Designing a nanobody against ribosomal protein eS6

How does a small binder hold a surface where greasy side chains sit among charged ones, and where a firm fold gives way to a glycine-rich tail? Burying the nonpolar groups is usually rewarding, but every polar group stripped of water needs a new partner, and ordering a flexible segment has its own cost. This is the problem posed by a site on the small ribosomal subunit protein eS6 of Methanocaldococcus jannaschii.

The target sequence is: MPTAKFVVADPKTGRCYQIEADNTPLVGKKIGEVFDGKIIGLEGYKLQIRGGTDSSGFPMRPDIHGSRKVRVLLSAPPGFKPKRKGERRRKTVRGNTIAPDIVQINVKVVEYGEKSIPELLGLEGGENQEQ

The starting nanobody is: QVQLVESGGGLVQPGGSLRLSCVASGFSTDPDIIYAMGWFRQAPGKEREGLSRIIMGRRGRTSYSDSVKGRFTISRDNAKNTVYLQMNSLKPEDTAVYYCARGGVNTLEPEEYYYWGQGTQVTVSS

In silico complex, binder last:
Amino acid sequence: MPTAKFVVADPKTGRCYQIEADNTPLVGKKIGEVFDGKIIGLEGYKLQIRGGTDSSGFPMRPDIHGSRKVRVLLSAPPGFKPKRKGERRRKTVRGNTIAPDIVQINVKVVEYGEKSIPELLGLEGGENQEQ
Amino acid sequence: QVQLVESGGGLVQPGGSLRLSCVASGFSTDPDIIYAMGWFRQAPGKEREGLSRIIMGRRGRTSYSDSVKGRFTISRDNAKNTVYLQMNSLKPEDTAVYYCARGGVNTLEPEEYYYWGQGTQVTVSS
């Protein structure tokens, strides 16, 4: 029922794709884990979880276990982009574990299937009927 | 909250036509997000059946089930956040509640659709 925006980075082409899909199969998985791309319509592909953002806009961090929000002193992304060298600020972030309220999930292709991503998503090849 | 609302159902004689509309509200309008919109139906005593879907994005690639191919046409008007199902050459067997749904790409399987409308009744009877 709840969906997320999957931001798929393709290292071979340098392109990114945004796909809406159910995040339920990934609940409980952590940043760094690999999953079957069929879940988001990319059959034959393997994708690695790189991060995500919850419904309130708070980013996940790989170095914080769990799925809870925490306030931490940060010196680098995710969650804080310093404007000066050495700058730190306390920011709210999320742990490294996917929860139902993670509404954006950043992933990277780590294994390629037979068809290209544009072909699988219906962006090229075959008939296109726009009305 | 997100919502899909169907309209355009009703009573029609065999051989007639109807055009169903599905208005989406509350969803992101980012045109770069790829998802599918689909039409489904469920007749009394039968399982919900996928009829047609359109991949929402820059190009609107469409797909049809064999049972409706050639008679039904899915289309969209992005400016109105609306998807249509033009139903021609209607038969009594087309009598069902028709549903609009939003889901993942590459399927007409109901399990792959995440958001559903309330349904609209279509009755084909002489």
């Amino acid at each position: 029922m709840p969906t997320a925006k999957f931001v798929v980075a393709d290292p071979k082409t340098g392109r990114c794709y945004q796909i809406e899909a159910d995040n339920t199969p990934l609940v409980g998985k952590k940043i760094g884990e690999v999953f079957d791309g069929k879940i988001i319509g990319l059959e034959g592909y393997k994708l690695q979880i790189r991060g995500g953002t919850d419904s309130s806009g708070f980013p996940m961090r790989p170095d914080i276990h769990g799925s809870r929000k925490v306030r931490v002193l940060l010196s680098a992304p995710p969650g804080f982009k310093p404007k000066r060298k050495g700058e730190r600020r306390r920011k709210t972030v999320r742990g490294n574990t996917i929860a139902p309220d993670i509404v954006q999930i950043n992933v990277k292709v780590v294994e390629y299937g037979e068809k290209s991503i544009p072909e699988l998503l219906g962006l090229e090849g075959g008939e296109n009927q726009e009305q | 909250q997100v919502q899909l609302v169907e309209s355009g159902g009703g009573l029609v004689q065999p051989g007639g036509s109807l055009r169903l509309s599905c208005v989406a509200s509350g969803f992101s309008t980012d045109p770069d997000i790829i998802y599918a919109m689909g039409w489904f139906r469920q007749a009394p005593g039968k399982e919900r059946e996928g009829l047609s879907r359109i991949i929402m994005g820059r190009r609107g690639r469409t797909s049809y089930s064999d049972s409706v191919k050639g008679r039904f046409t899915i289309s969209r008007d992005n400016a109105k956040n609306t998807v249509y199902l033009q139903m021609n050459s209607l038969k009594p067997e087309d009598t069902a509640v028709y549903y609009c749904a939003r889901g993942g790409v590459n399927t007409l399987e109901p399990e792959e659709y995440y958001y559903w409308g309330q349904g609209t009744q279509v009755t084909v009877s002489s």

Every structure here is modelled, and every effect on binding comes from a calculation on the interface, not from an experiment. Residues are numbered sequentially along each chain, not by an antibody scheme.

The nanobody uses all three of its binding loops, or CDRs. In CDR1, Ile34 pairs its backbone with target Gln18 and Glu20. CDR2 lies against the target's C-terminal tail. In CDR3, Arg102 forms a salt bridge with target Glu20, while Tyr114 and Tyr115 cover target Thr3. Each design is made from, and compared with, the current lead, which at first is this nanobody. Substitutions always refer to the binder.

Design 1 makes I55V in CDR2, and predicted affinity is essentially unchanged. Ile55 only grazes target Leu121, whereas valine, one carbon smaller, rests on target Gly122. Binder Gly60 and Arg61 also gain backbone hydrogen bonds to the tail, yet these contacts bring no clear benefit, and the substitution is not kept.

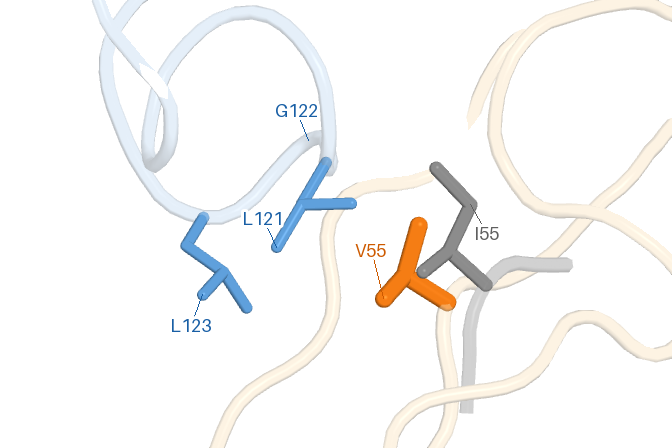
I55V is shown with target Leu121, Gly122 and Leu123, the old side chain in gray, the new one in orange and target residues in blue. These views use one predicted model apiece and draw its polar contacts as dashes; the text goes by what most predictions agree on, which may be fewer bonds.

Design 2 combines I34T, R61D and Y114N, and is computed to be unfavorable. In the current lead, Ile34 touches target Leu121 and Leu123, Arg61 lies on target Gly122 and Gly126, and Tyr114 covers target Thr3, Ala21 and Asp22. The variant cannot be placed reliably. Lost nonpolar surface or a new negative charge near the acidic tail could be responsible, but the three effects cannot be separated.

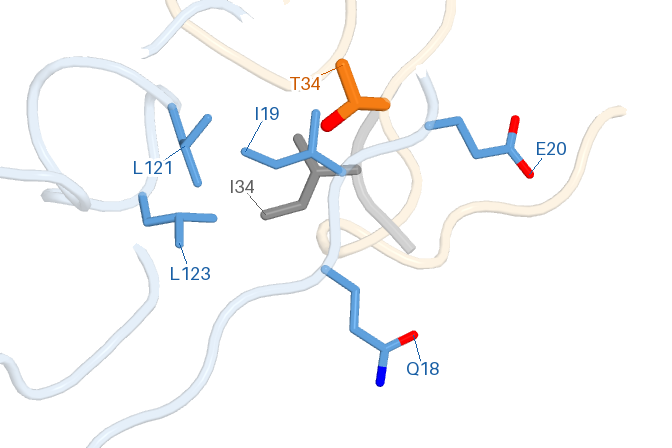
I34T is shown with target Gln18, Ile19, Glu20, Leu121 and Leu123.

With I33T, G60K and Y114L in design 3, predicted affinity decreases. Binder Ile33 ordinarily rests on target Lys5 and Glu20, and Gly60 brushes target Gln129 and Glu130. Leucine keeps position 114 hydrophobic but gives up the flat ring. The new binding geometry is uncertain, and no single substitution can be blamed.

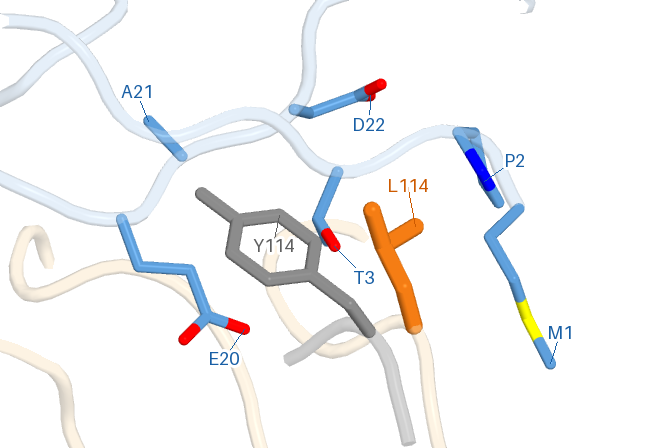
Y114L appears among target residues including Thr3, Ala21 and Asp22.

Design 4 carries R58Y, G104H and N106D, which together are expected to hurt binding. Arg58 has no consistent partner, Gly104 just reaches target Glu20, and Asn106 hydrogen-bonds to the backbone of target Gly41. Aspartate cannot donate a hydrogen bond as asparagine does, and histidine needs much more room than glycine. Without a dependable model of the complex, both explanations remain conjecture.

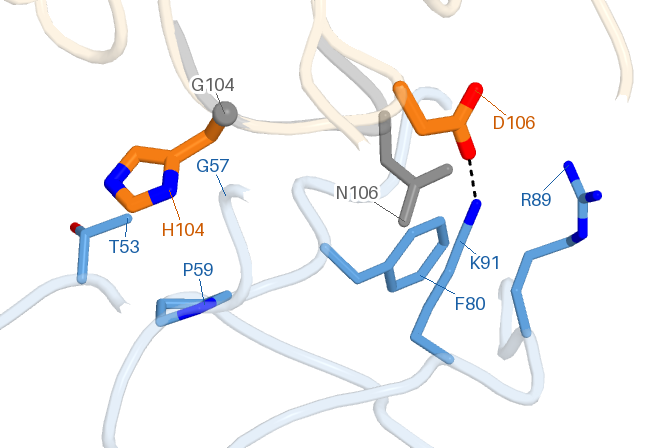
N106D and G104H are shown near target Thr53, Phe80, Arg89 and Lys91, with the old binder laid onto the new pose.

Design 5 makes I55R alone, and predicted affinity falls. A residue in marginal contact with target Leu121 becomes long and charged, and the binder no longer has a well-defined placement. Since valine is tolerated, this position probably has limited room or little to offer a charge.

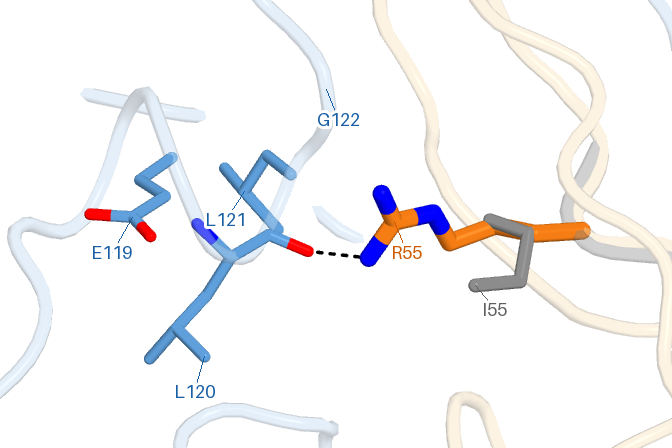
I55R is shown beside target Glu119 through Gly122, with the old binder superimposed on the new pose.

In design 6, the combination of R61Y, N106Q and Y115N is computed to be unfavorable. It alters residues at three separate patches: Arg61 on the tail, Asn106 at target Gly41, and Tyr115, which both covers and hydrogen-bonds to target Thr3. The model is too uncertain to show which of these contacts survive.

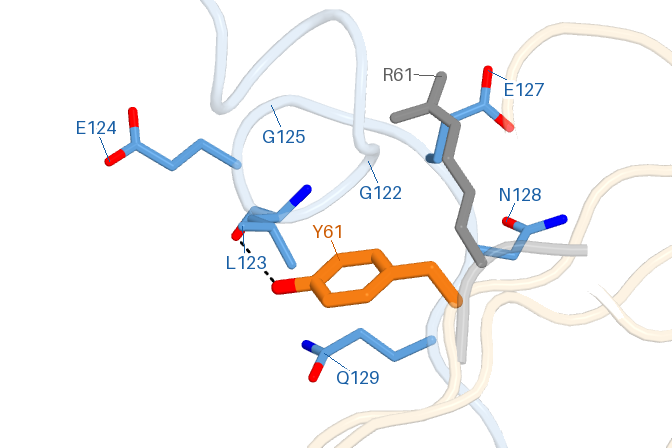
R61Y is drawn with target tail residues including Gly122, Glu124 and Glu127.

Design 7 introduces D32N in CDR1, which is expected to hurt. Asp32 makes only glancing contact with target Gln18, and asparagine keeps its shape while removing its charge. No trustworthy pose emerges, and the original contact does not explain the loss.

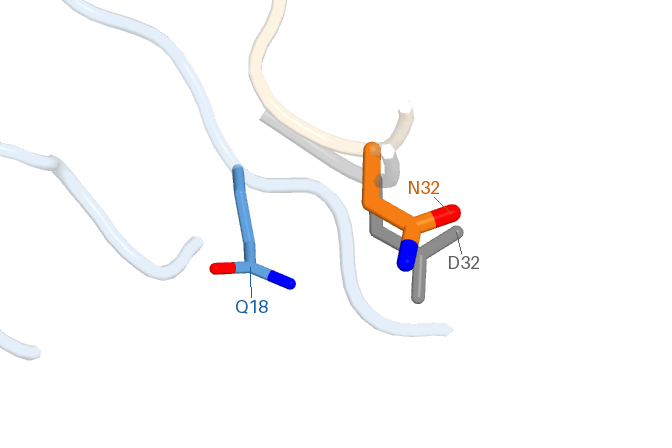
D32N is shown next to target Gln18.

Design 8 makes N106I in CDR3, leaving predicted affinity about level. An isoleucine side chain cannot reproduce the hydrogen bond from Asn106 to target Gly41, so that bond may be dispensable. The inference is weak because the new pose is uncertain, and asparagine stays.

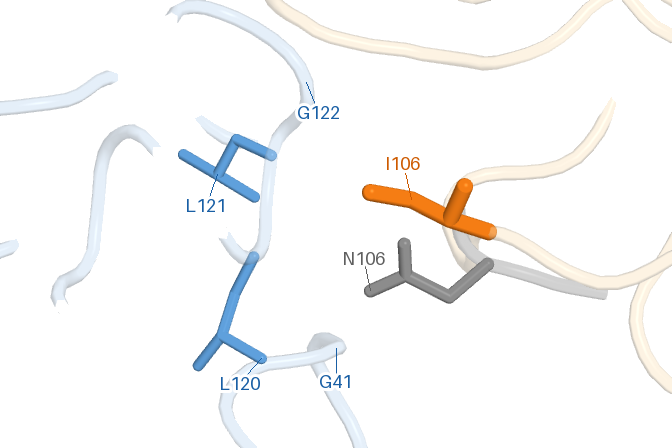
N106I is shown with target Gly41, Leu120, Leu121 and Gly122.

Design 9 makes Y114A, and predicted affinity decreases. Alanine removes both the ring lying over target Thr3, Ala21 and Asp22 and the hydroxyl available to bond with the Asp22 backbone. Although the variant's contacts are unresolved, this single substitution suggests that the tyrosine matters, and that its loss may contribute to the results of designs 2 and 3.

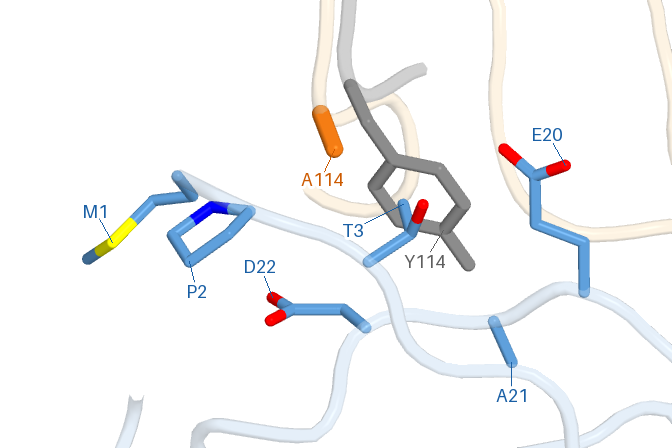
Y114A is drawn with target Met1 through Thr3 and Glu20 through Asp22.

Design 10 makes E112R in CDR3, and predicted affinity increases greatly. Glu112 has no lasting contact with the target, whereas arginine lies against target Ile39 and hydrogen-bonds to its backbone. Binder Arg59 also gains contact with target Leu123. Target Ile39 sits in a short helix, and helix ends often expose carbonyl oxygens that lack partners. Arginine's long, positive, hydrogen-donating side chain plausibly suits such oxygens, while glutamate has nothing to donate. This design becomes the current lead.

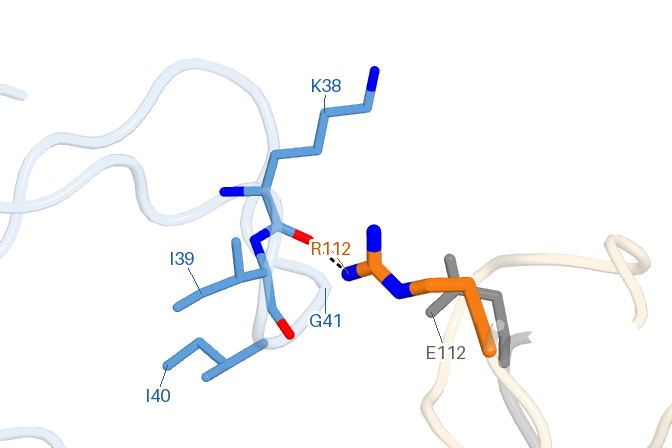
E112R is shown with target Lys38, Ile39, Ile40 and Gly41.

Design 11 adds D32N to the new lead and is computed to be roughly neutral. Either residue merely brushes target Gln18. Elsewhere, binder Arg59 gains contacts along the tail while Arg112 loses its hydrogen bond to target Ile39. The substitution is not kept, but comparison with design 7 shows that a predicted effect can depend on the surrounding sequence.

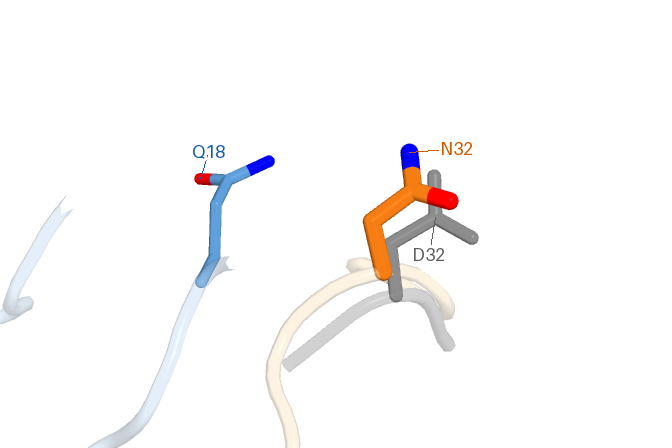
D32N is drawn alongside target Gln18.

Design 12 makes I34S, with little change in predicted affinity. Serine preserves the pairing with target Gln18 and Glu20, which uses only backbone atoms. It still touches target Leu121 and trades Leu123 for Ile19. Contacts along the tail rearrange, and Arg112 again loses its bond to target Ile39. The backbone at position 34 seems to matter more than side-chain bulk, though the current lead retains isoleucine.

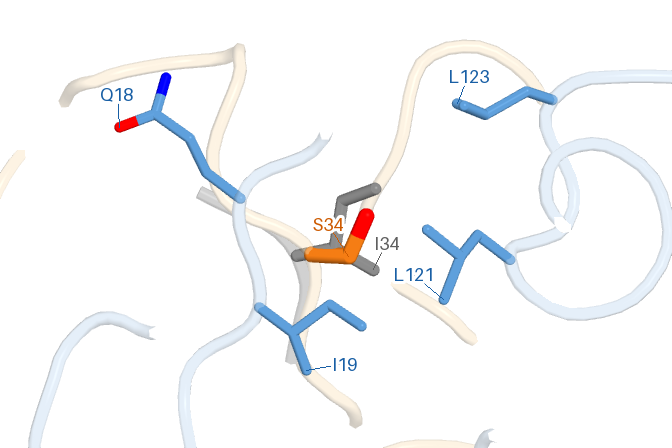
I34S is shown with target Gln18, Ile19, Leu121 and Leu123.

Design 13 brings together I55T, R61T and V105S, and is expected to help slightly. The pose shifts. Where Ile55 rested on target Leu121, Thr55 hydrogen-bonds to the backbone of target Gly122. Where Arg61 simply touched that glycine, Thr61 bonds to it through both backbone and side chain, and also contacts target Glu124 and Gly126. Glycine leaves its backbone accessible, which may suit short hydroxyl side chains.

There are trade-offs in CDR3. Ser105 has less contact with target Gly41 than valine had, Asn106 exchanges its bonds to target Gly41 and Leu120 for one to the Glu119 backbone, and Arg112 no longer lies against target Ile39, although it bonds to the backbone there and at Lys38. The small gain belongs to the group, and all three substitutions enter the current lead.

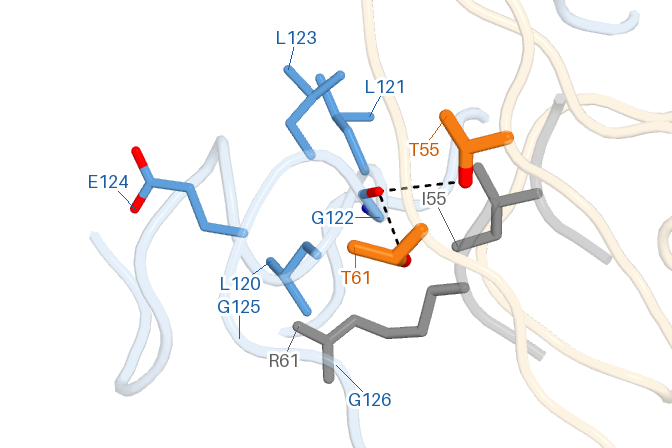
R61T and I55T are shown along target Leu120 through Gly126.

Design 14 makes R112I, which is computed to be unfavorable. Isoleucine touches target Gly41 but cannot replace arginine's hydrogen bonds to the backbone of target Lys38 and Ile39. Binder Ile34 also loses its backbone bond to target Glu20, and new contacts with target Ile19 and the tail do not compensate. Nonpolar contact alone appears insufficient at position 112.

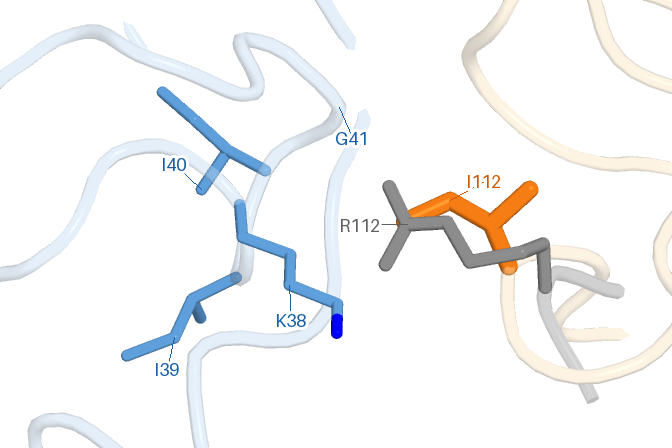
R112I is drawn with target Lys38 through Gly41.

Design 15 restores the starting residue with R112E, and predicted affinity drops. The bonds to target Lys38 and Ile39 disappear, and glutamate finds no stable partner. Thr55 loses its bond to target Gly122 as well, although Thr61 touches more of the tail. Taken with the isoleucine result, this supports a need for a long hydrogen-bond donor, perhaps helped by positive charge. Arg112 stays.

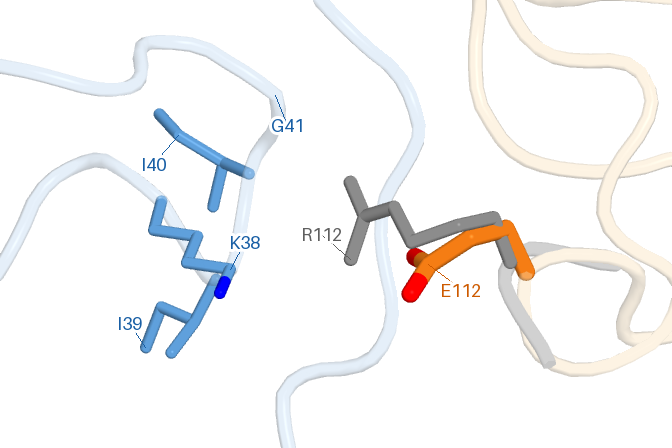
R112E is shown beside target Lys38, Ile39, Ile40 and Gly41.

Design 16 makes G104L in CDR3 and is computed to be favorable. Glycine scarcely reaches target Glu20 and Ile40, whereas leucine settles against target Ile40 and Gly41. Binder Asn106 also regains a hydrogen bond to the backbone of target Leu120. Leucine probably fills unused space beside a hydrophobic side chain. Histidine at this position in design 4 is no fair comparison, since it comes with two other substitutions. Leu104 joins the current lead.

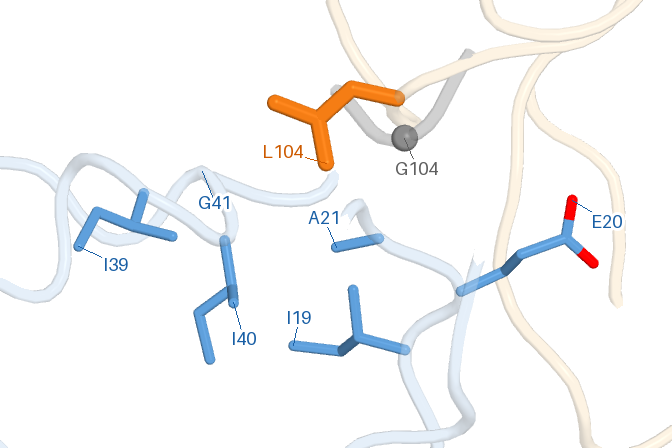
G104L appears among target residues including Glu20, Ile40 and Gly41.

Design 17 combines D32N, T61S and R112E, and predicted affinity decreases sharply. Asp32 only skims target Gln18, but Thr61 bonds to target Gly122 and Arg112 to target Lys38 and Ile39. The variant has no reliable pose. Losing arginine is a likely contributor, given design 15, but the size of the drop cannot be assigned to it alone, and serine at position 61 is never tested separately.

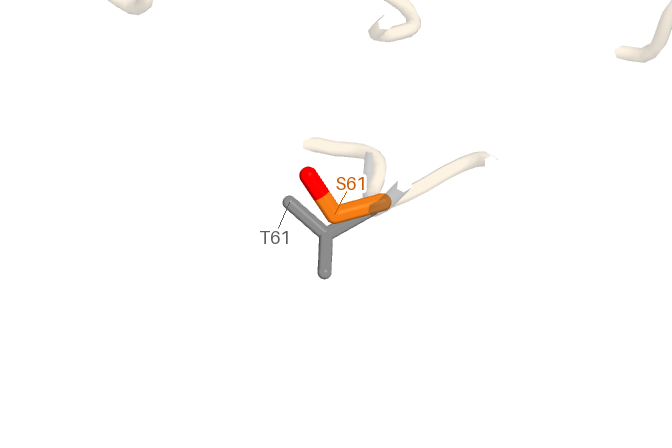
T61S is shown with the old binder laid onto the new pose and no target residue close enough to draw.

The best design overall is design 16, carrying I55T, R61T, G104L, V105S and E112R. Its predicted binding is far better than that of the starting nanobody, and its interface is modelled with confidence.

Its sequence is: QVQLVESGGGLVQPGGSLRLSCVASGFSTDPDIIYAMGWFRQAPGKEREGLSRITMGRRGTTSYSDSVKGRFTISRDNAKNTVYLQMNSLKPEDTAVYYCARGLSNTLEPERYYYWGQGTQVTVSS

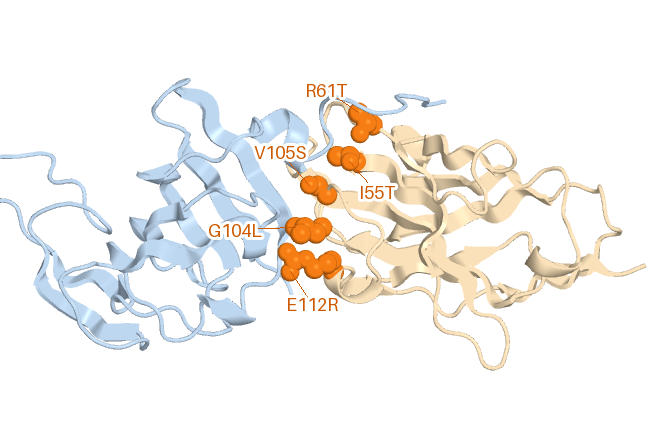
The whole final complex is shown with the target in pale blue, the binder in pale orange and the side chains that differ from the start as orange spheres.

The predictions favor a binder that satisfies this target's exposed backbone. The clearest preference is for arginine at binder position 112, donating hydrogen bonds to target Lys38 and Ile39, followed by leucine at 104 against target Ile40 and Gly41. Small hydroxyl residues at 55, 61 and 105 are modestly favored as a set. In the final model they bond to the backbone of target Leu121 and Gly122, while binder Asn106 reaches target Glu119 and Leu120.

These additions rest on contacts present from the start: backbone pairing at binder position 34, where serine is also tolerated, the tyrosines at 114 and 115 over target Thr3, and the Arg102 salt bridge to target Glu20, whose importance goes untested. The predictions argue against glutamate or isoleucine at 112, arginine at 55, and trimming away the aromatic side chain at 114.